The target is a bacterial protein containing a HicB-like antitoxin domain. The site approached by the binder, a nanobody, is a helix face with a neighbouring strand and loops.

Target sequence: MREVIIYHGEDSYWIAECPSLPGCISQGKTKEEAIQNAKEAISCYIHALEEDHLSVPSERFDAMVVAV

Starting nanobody: EVQLLESGGGLVQPGGSLRLSCAASGRTSSIKNMAWFRQAPGKERELVSEITYGGREDYADSVKGRFTISRDNSKNTLYLQMNSLKPEDTAVYYCNAIVFRGYEQVSYWGQGTLVTVSS

Here is the predicted structure of the unmutated complex.
């Protein structure tokens, strides 16, 4: 399972980032759409790494949101 | 590598319709987004429409309500249905795919298909 961070973008759309996969960013007009797009993008991203014979980054379990 | 091949261009009268196709081949499982761009003589290439892997569509203001983008993931084919064509739509239409390669995104382009709208 990979963590995905969902947040609202400036243009009335939702952004979904997968922090364990650098550059794997998706978006959607709703939170649900952004999540679905992220699931598909993660699958595409990992498959592309495997085709390129590159290591797939491990899943991360230590992501946190803190107030500063 | 991803290869993109456009088809469906041609000569049509104002008010007519055309349907463009873009067949993707090669490493198509890594395609994240697909889009149509166009370039009229003497002008810069401009985005016409875009569709994400999850099906989110976007359109240039000049084509909203007249053009419809769609994607058949089982055939790795992108379509553009163009209705109510105007002379200003005359251009070479290019298929574009955004692909994950390594830890980055890369764009691939087709060779283009000519659409001429004239009386």
């Amino acid at each position: 399972m990979r963590e995905v961070i969902i947040y609202h973008g400036e243009d009335s759309y939702w952004i979904a980032e997968c922090p364990s996969l650098p550059g794997c960013i998706s978006q959607g007009k709703t939170k649900e759409e952004a999540i679905q797009n992220a699931k598909e993008a993660i699958s595409c991203y990992i498959h592309a790494l495997e085709e390129d014979h590159l290591s797939v980054p491990s899943e991360r379990f230590d992501a946190m949101v803190v107030a500063v | 590598e991803v290869q993109l091949l456009e088809s469906g261009g041609g000569l049509v009268q104002p008010g007519g319709s055309l349907r463009l196709s873009c067949a993707a081949s090669g490493r198509t499982s890594s395609i994240k987004n697909m889009a149509w761009f166009r370039q009229a003589p003497g002008k810069e290439r401009e985005l016409v429409s875009e569709i994400t892997y999850g099906g989110r569509e976007d359109y240039a203001d000049s084509v909203k309500g007249r053009f419809t983008i769609s994607r058949d993931n089982s055939k790795n084919t992108l379509y553009l249905q163009m209705n109510s064509l105007k002379p200003e739509d005359t251009a070479v239409y290019y298929c574009n795919a955004i692909v994950f390669r390594g830890y980055e995104q890369v764009s691939y382009w087709g060779q283009g298909t000519l659409v001429t709208v004239s009386s």

All structures and outcomes here are computed by a prediction model rather than measured in an experiment. Numbering runs sequentially along each chain, not by an antibody scheme.

At the start, the nanobody's binding loops CDR1 and CDR2 meet the helix near target Glu51 and Glu40, respectively. CDR3 lies across the helix and adjoining loops.

## Mutant 1

What happens with S29D and S30V in CDR1, plus Y53F and G55M in CDR2?

Result: The combination is predicted to be neutral, so the starting design remains the current lead. Asp29 trades serine's hydrogen bond to target Glu51 for one to His47, leaving two negative charges close together. Val30 still rests on target Ala48, Phe53 loses most of tyrosine's packing, and Met55 makes no lasting contact. Binder Asp58 newly meets target Lys29, so gains and losses may cancel.

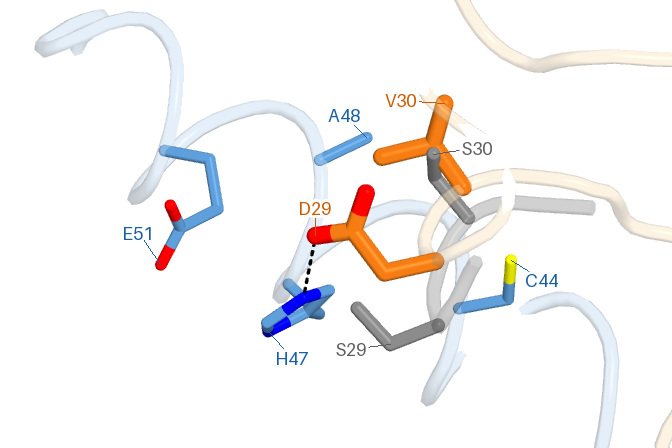
S29D and S30V beside target His47, Ala48 and Glu51, with old side chains gray, new ones orange and target residues blue. Here and below, any dashes link polar atoms that lie close in one sampled model; some don't hold up in repeat predictions, and the text doesn't count them.

## Mutant 2

How do G54L in CDR2 and E104Q in CDR3 fare?

Result: The modelled interaction gets stronger, and both substitutions are kept. Binder Leu54 retains the backbone hydrogen bond to target Glu40 and adds packing against it that glycine lacked. Nearby, binder Thr52 gains a hydrogen bond to Glu40, and Tyr53 meets target Ser43. Gln104 only grazes target Tyr45, though shedding a negative charge may suit this acidic target.

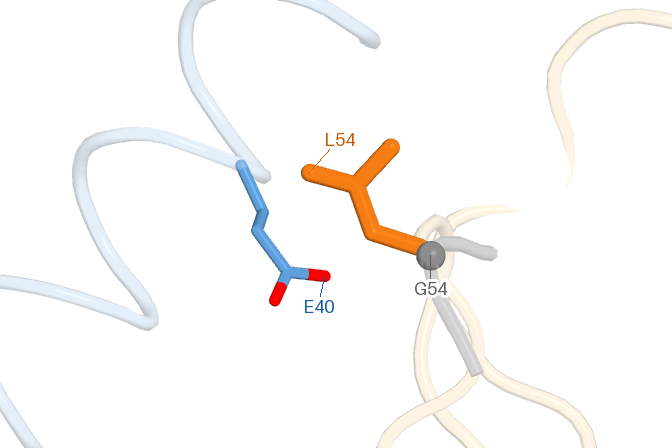
G54L beside target Glu40, with the old binder laid onto the new pose.

## Mutant 3

What follows from F100N and Y103F in CDR3?

Result: This is a far poorer predicted binder. In the current lead, Phe100 covers target Cys24, Ala41, Cys44 and Tyr45, while Tyr103 hydrogen-bonds to target Ser55. The mutant cannot be placed reliably, but small, polar asparagine plausibly suits that hydrophobic patch badly, and phenylalanine lacks tyrosine's hydroxyl.

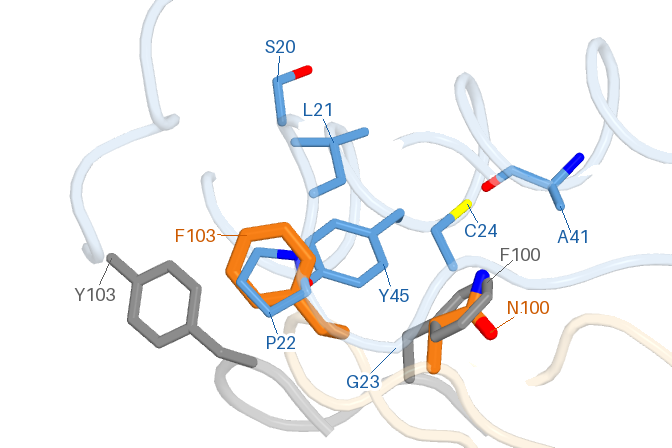
F100N and Y103F laid onto the earlier pose, near target Pro22, Cys24 and Tyr45.

## Mutant 4

And L54Y with R56H, both in CDR2?

Result: The pair is expected to reduce affinity sharply. Binder Leu54 had packed against target Glu40, while Arg56 formed a salt bridge with Glu40 and a hydrogen bond with target Asn37. Tyrosine may crowd this spot, but without a dependable structure the cause is unresolved.

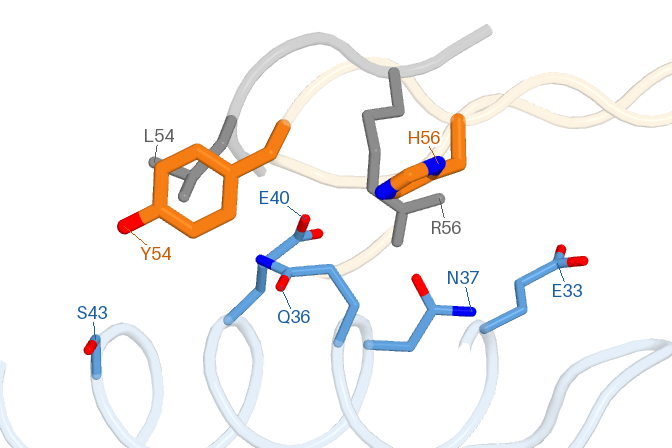
L54Y and R56H near target Gln36, Asn37 and Glu40.

## Mutant 5

Where do S30A in CDR1 and G102D in CDR3 take the design?

Result: They are predicted to be beneficial and join the current lead. Ala30 gives up serine's hydrogen bond to the target Ala48 backbone but nestles against both His47 and Ala48, and binder Tyr53 gains a hydrogen bond to His47. Asp102 loses a backbone bond to target Asp52 and merely brushes target Leu54. Binder Ser29 and Lys32 also lose hydrogen bonds, so a closer fit around His47 may outweigh several polar contacts.

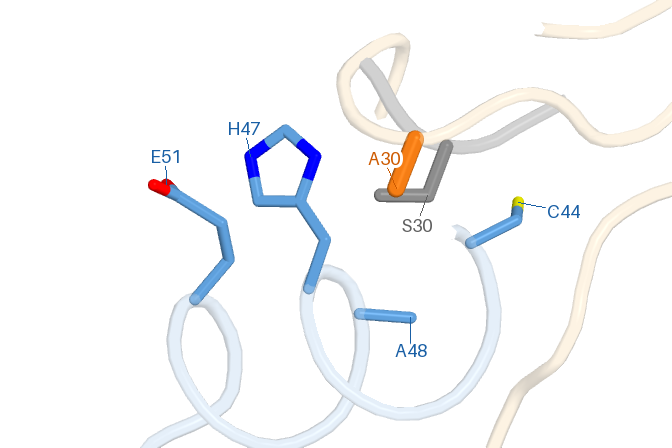
S30A beside target His47 and Ala48.

## Mutant 6

What comes of combining R27I, R56H, F100Y and Y103L across all three loops?

Result: The modelled interaction gets much weaker, with no trustworthy placement. The substitutions remove the arginines that paired with target Asp52 and Glu40, add a hydroxyl at the hydrophobic patch, and take away the tyrosine bonded to target Ser55. Any of these could contribute.

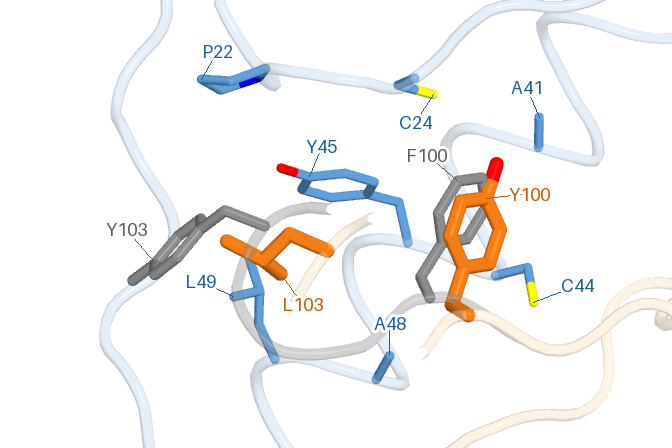
F100Y and Y103L near target Cys24, Tyr45 and Leu49.

## Mutant 7

What if A30F adds a ring to CDR1 while F100I removes one from CDR3?

Result: The exchange is predicted to be strongly deleterious, and the new contacts are uncertain. Phenylalanine may be too large where alanine met target His47 and Ala48. Isoleucine stays hydrophobic but may not reproduce a flat ring's fit.

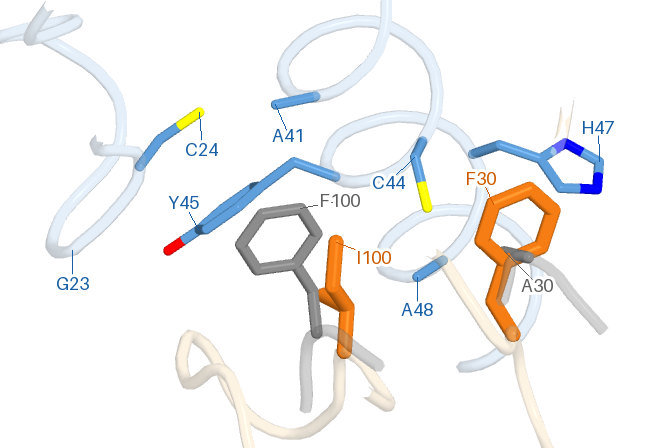
A30F and F100I near target Cys44, His47 and Ala48.

## Mutant 8

How does the binder respond to Y53L in CDR2 and F100E in CDR3?

Result: Expected affinity falls steeply, and no convincing complex emerges. Leucine cannot supply Tyr53's hydrogen bond to target His47, and burying glutamate's charge against target Cys24 and Ala41 would probably be costly.

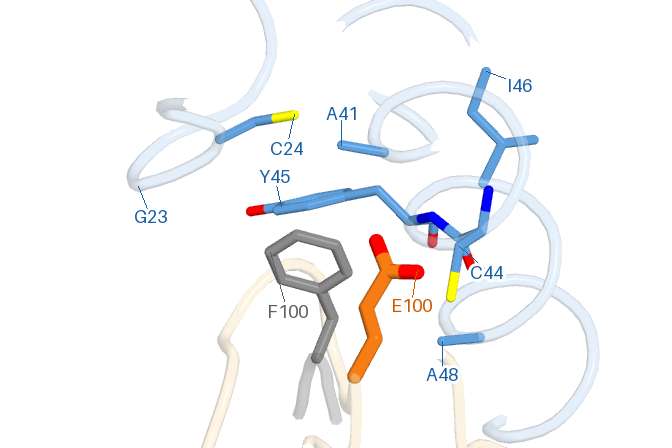
F100E laid onto the earlier pose, near target Cys24, Ala41 and Tyr45.

## Mutant 9

What about A30M, Y53K, F100M and D102K together?

Result: The mutant is a much poorer predicted binder, with no settled position. Flexible chains replace two rings that packed around target Cys44, perhaps sacrificing their fit, and methionine needs more room than Ala30. Binder Asp102 had little contact to lose.

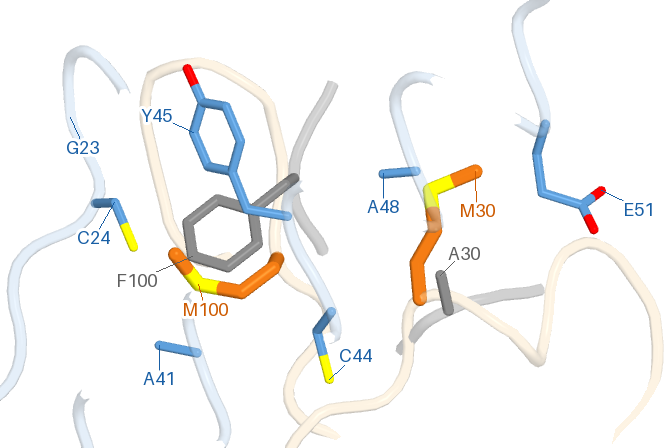
A30M and F100M near target Cys44, Tyr45 and Ala48.

## Mutant 10

What is the effect of A30T in CDR1 with Y103F in CDR3?

Result: The modelled interaction weakens greatly. Phe103 loses both hydrogen bonds to target Ser55 and leaves target Leu49, Leu54 and Pro57 for Pro22, suggesting that the hydroxyl holds the ring in place. Thr30 may share the blame, since it keeps target Ala48 but loses His47, and Tyr53's bond to His47 also goes. New hydrogen bonds from binder Gln105 do not compensate.

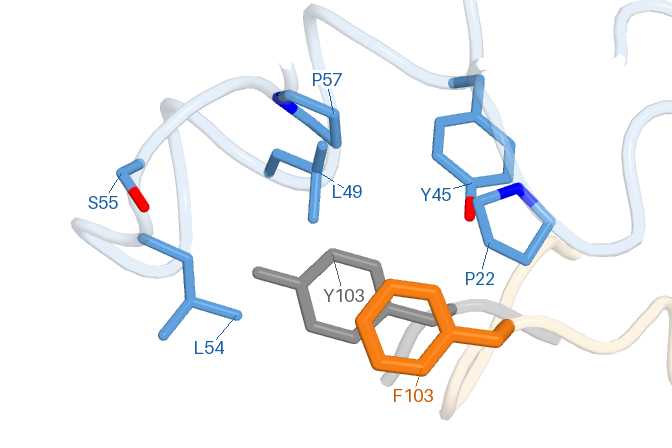
Y103F among target Pro22, Leu49, Leu54, Ser55 and Pro57.

## Mutant 11

How do K32L and N33K in CDR1, N-terminal to R56N in CDR2 and V106L in CDR3, act as a set?

Result: The four are expected to enhance affinity, and all are carried forward. Lys32 only skimmed target Ala41 and Cys44, whereas Leu32 packs against both, plausibly a better match for that nonpolar surface. Binder Tyr53 adds packing on target Glu40 and His47. Asn56 gives up the salt bridge to Glu40, which appears dispensable here. Lys33 and Leu106 make no persistent contact, and no single substitution can be credited.

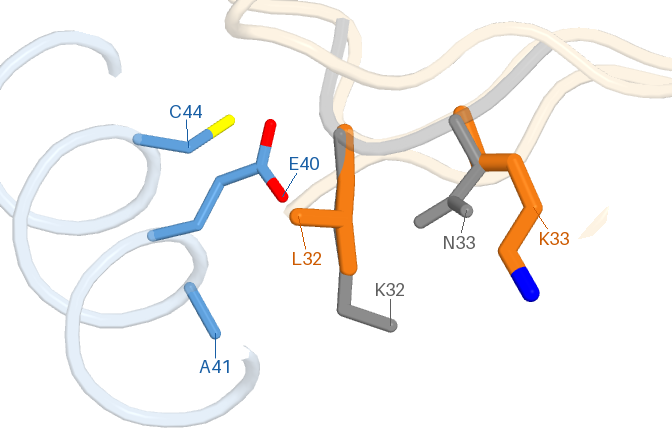
K32L and N33K with target Glu40, Ala41 and Cys44.

## Mutant 12

What does L32N in CDR1 do alongside T52S, Y53I and L54G in CDR2?

Result: This set is predicted to be highly deleterious and yields no reliable arrangement. Asparagine puts a polar group where leucine met target Ala41 and Cys44. All three CDR2 residues had engaged target Glu40, and their smaller replacements probably cover less of the helix.

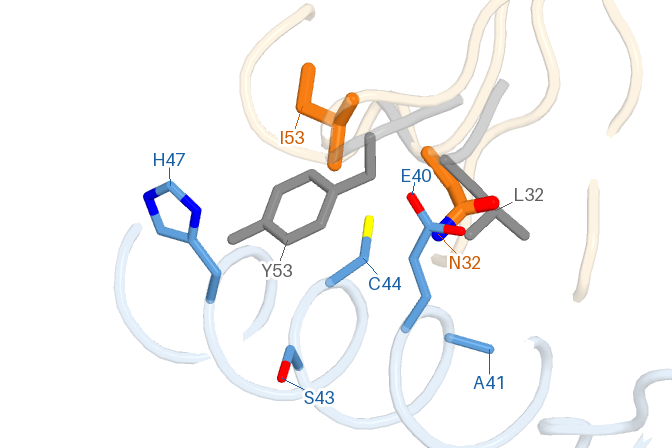
L32N and Y53I laid onto the earlier pose, near target Glu40, Cys44 and His47.

## Mutant 13

And S29V in CDR1 with L54P in CDR2?

Result: Predicted binding becomes far weaker, and its geometry is unclear. Valine cannot make the hydrogen bond to target Glu51 that Ser29 has regained in the current lead. Proline lacks a backbone NH and constrains the loop, possibly disrupting the backbone bond to target Glu40.

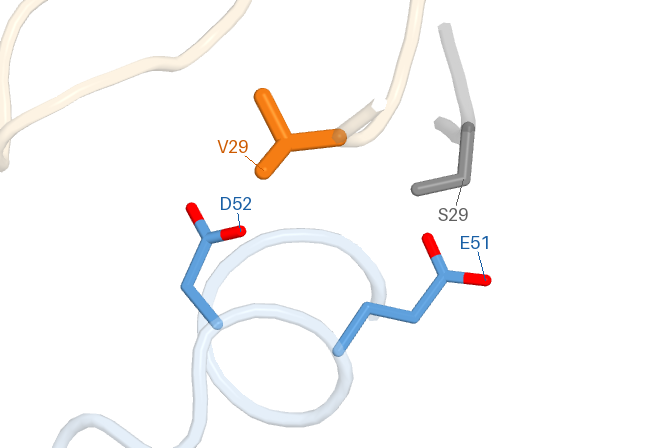
S29V laid onto the earlier pose, beside target Glu51 and Asp52.

## Mutant 14

What should we expect from I31T in CDR1 and Q104R in CDR3?

Result: This is a poorer predicted binder. Before and after, residue 31 only grazes target Cys44, and residue 104 brushes target Pro22 and Tyr45. The contacts do not explain the decline.

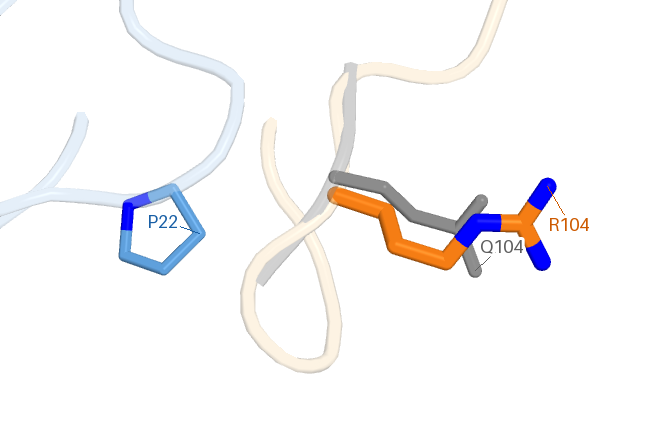
Q104R beside target Pro22.

## Mutant 15

How do I31M, L32M, L54G and Y103F fare together?

Result: They are expected to reduce affinity greatly, and the binder cannot be positioned with confidence. Methionines replace two branched CDR1 side chains, and glycine removes leucine's packing on target Glu40. Losing the Tyr103 hydroxyl near target Ser55 is again a suspect, though not tested alone.

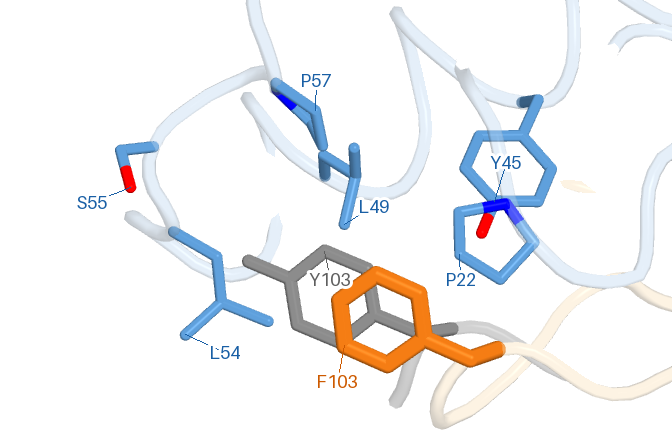
Y103F near target Tyr45, Leu49 and Ser55.

## Mutant 16

What changes with A30H in CDR1 and F100V in CDR3?

Result: The modelled interaction gets far weaker. Val100 touches target Cys44, Tyr45 and Ala48 but no longer reaches Cys24 or Ala41. His30 adds contact with target Glu51, yet binder Tyr53 loses contacts with target Glu40 and His47, and Asp102 approaches the like-charged target Asp52. Despite new hydrogen bonds elsewhere, the binder seems less well seated.

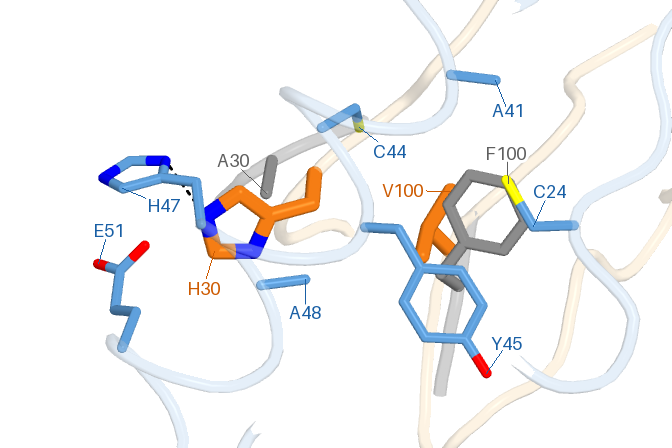
A30H and F100V near target Cys24, Ala41, His47 and Glu51.

## Mutant 17

What do A30F, Y53R, G55D and F100H produce?

Result: The combination is predicted to be severely deleterious, leaving no credible pose. Possible causes include bulk against target Ala48, loss of Tyr53's ring, an aspartate near target Glu40, and a more polar ring on the hydrophobic patch.

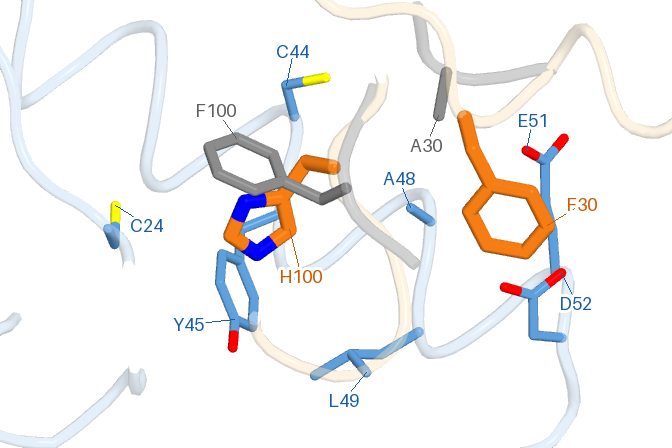
A30F and F100H laid onto the earlier pose, near target Cys44, Tyr45 and Ala48.

## What the target wants

The best design is mutant 11, carrying S30A, K32L, N33K, G54L, R56N, G102D, E104Q and V106L. It is a far better predicted binder than the start, with a moderately confident interface.

Final nanobody: EVQLLESGGGLVQPGGSLRLSCAASGRTSAILKMAWFRQAPGKERELVSEITYLGNEDYADSVKGRFTISRDNSKNTLYLQMNSLKPEDTAVYYCNAIVFRDYQQLSYWGQGTLVTVSS

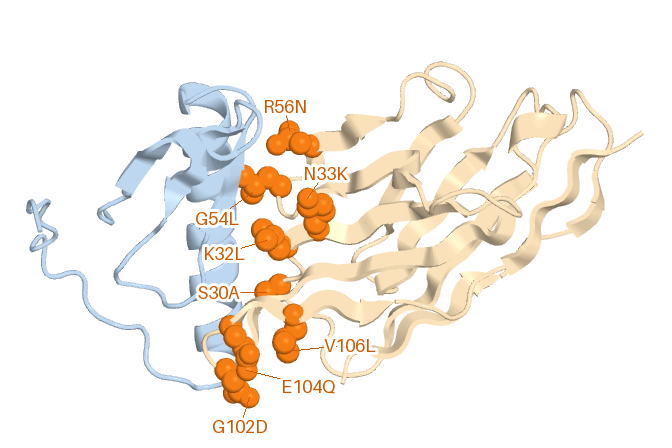
The final complex, with the target pale blue, the binder pale orange and substituted side chains as orange spheres.

The predictions favor three aromatic anchors on the binder. Phe100 covers target Cys24, Ala41, Cys44 and Tyr45. Tyr103 packs among target Pro22, Leu49, Leu54 and Pro57 while hydrogen-bonding to Ser55. Tyr53 lies along the helix and bonds to target His47, although phenylalanine was tolerated there in an early combination.

Around these, the models prefer small Ala30 and nonpolar Leu32 against the helix, with binder Thr52 and Leu54 holding target Glu40. At the edge, binder Arg27 and Ser29 partner target Asp52 and Glu51.

They disfavor replacing Phe100, removing Tyr103's hydroxyl, putting large side chains at position 30, or putting proline or tyrosine at binder position 54. Because substitutions always came in groups, each of these preferences remains an inference.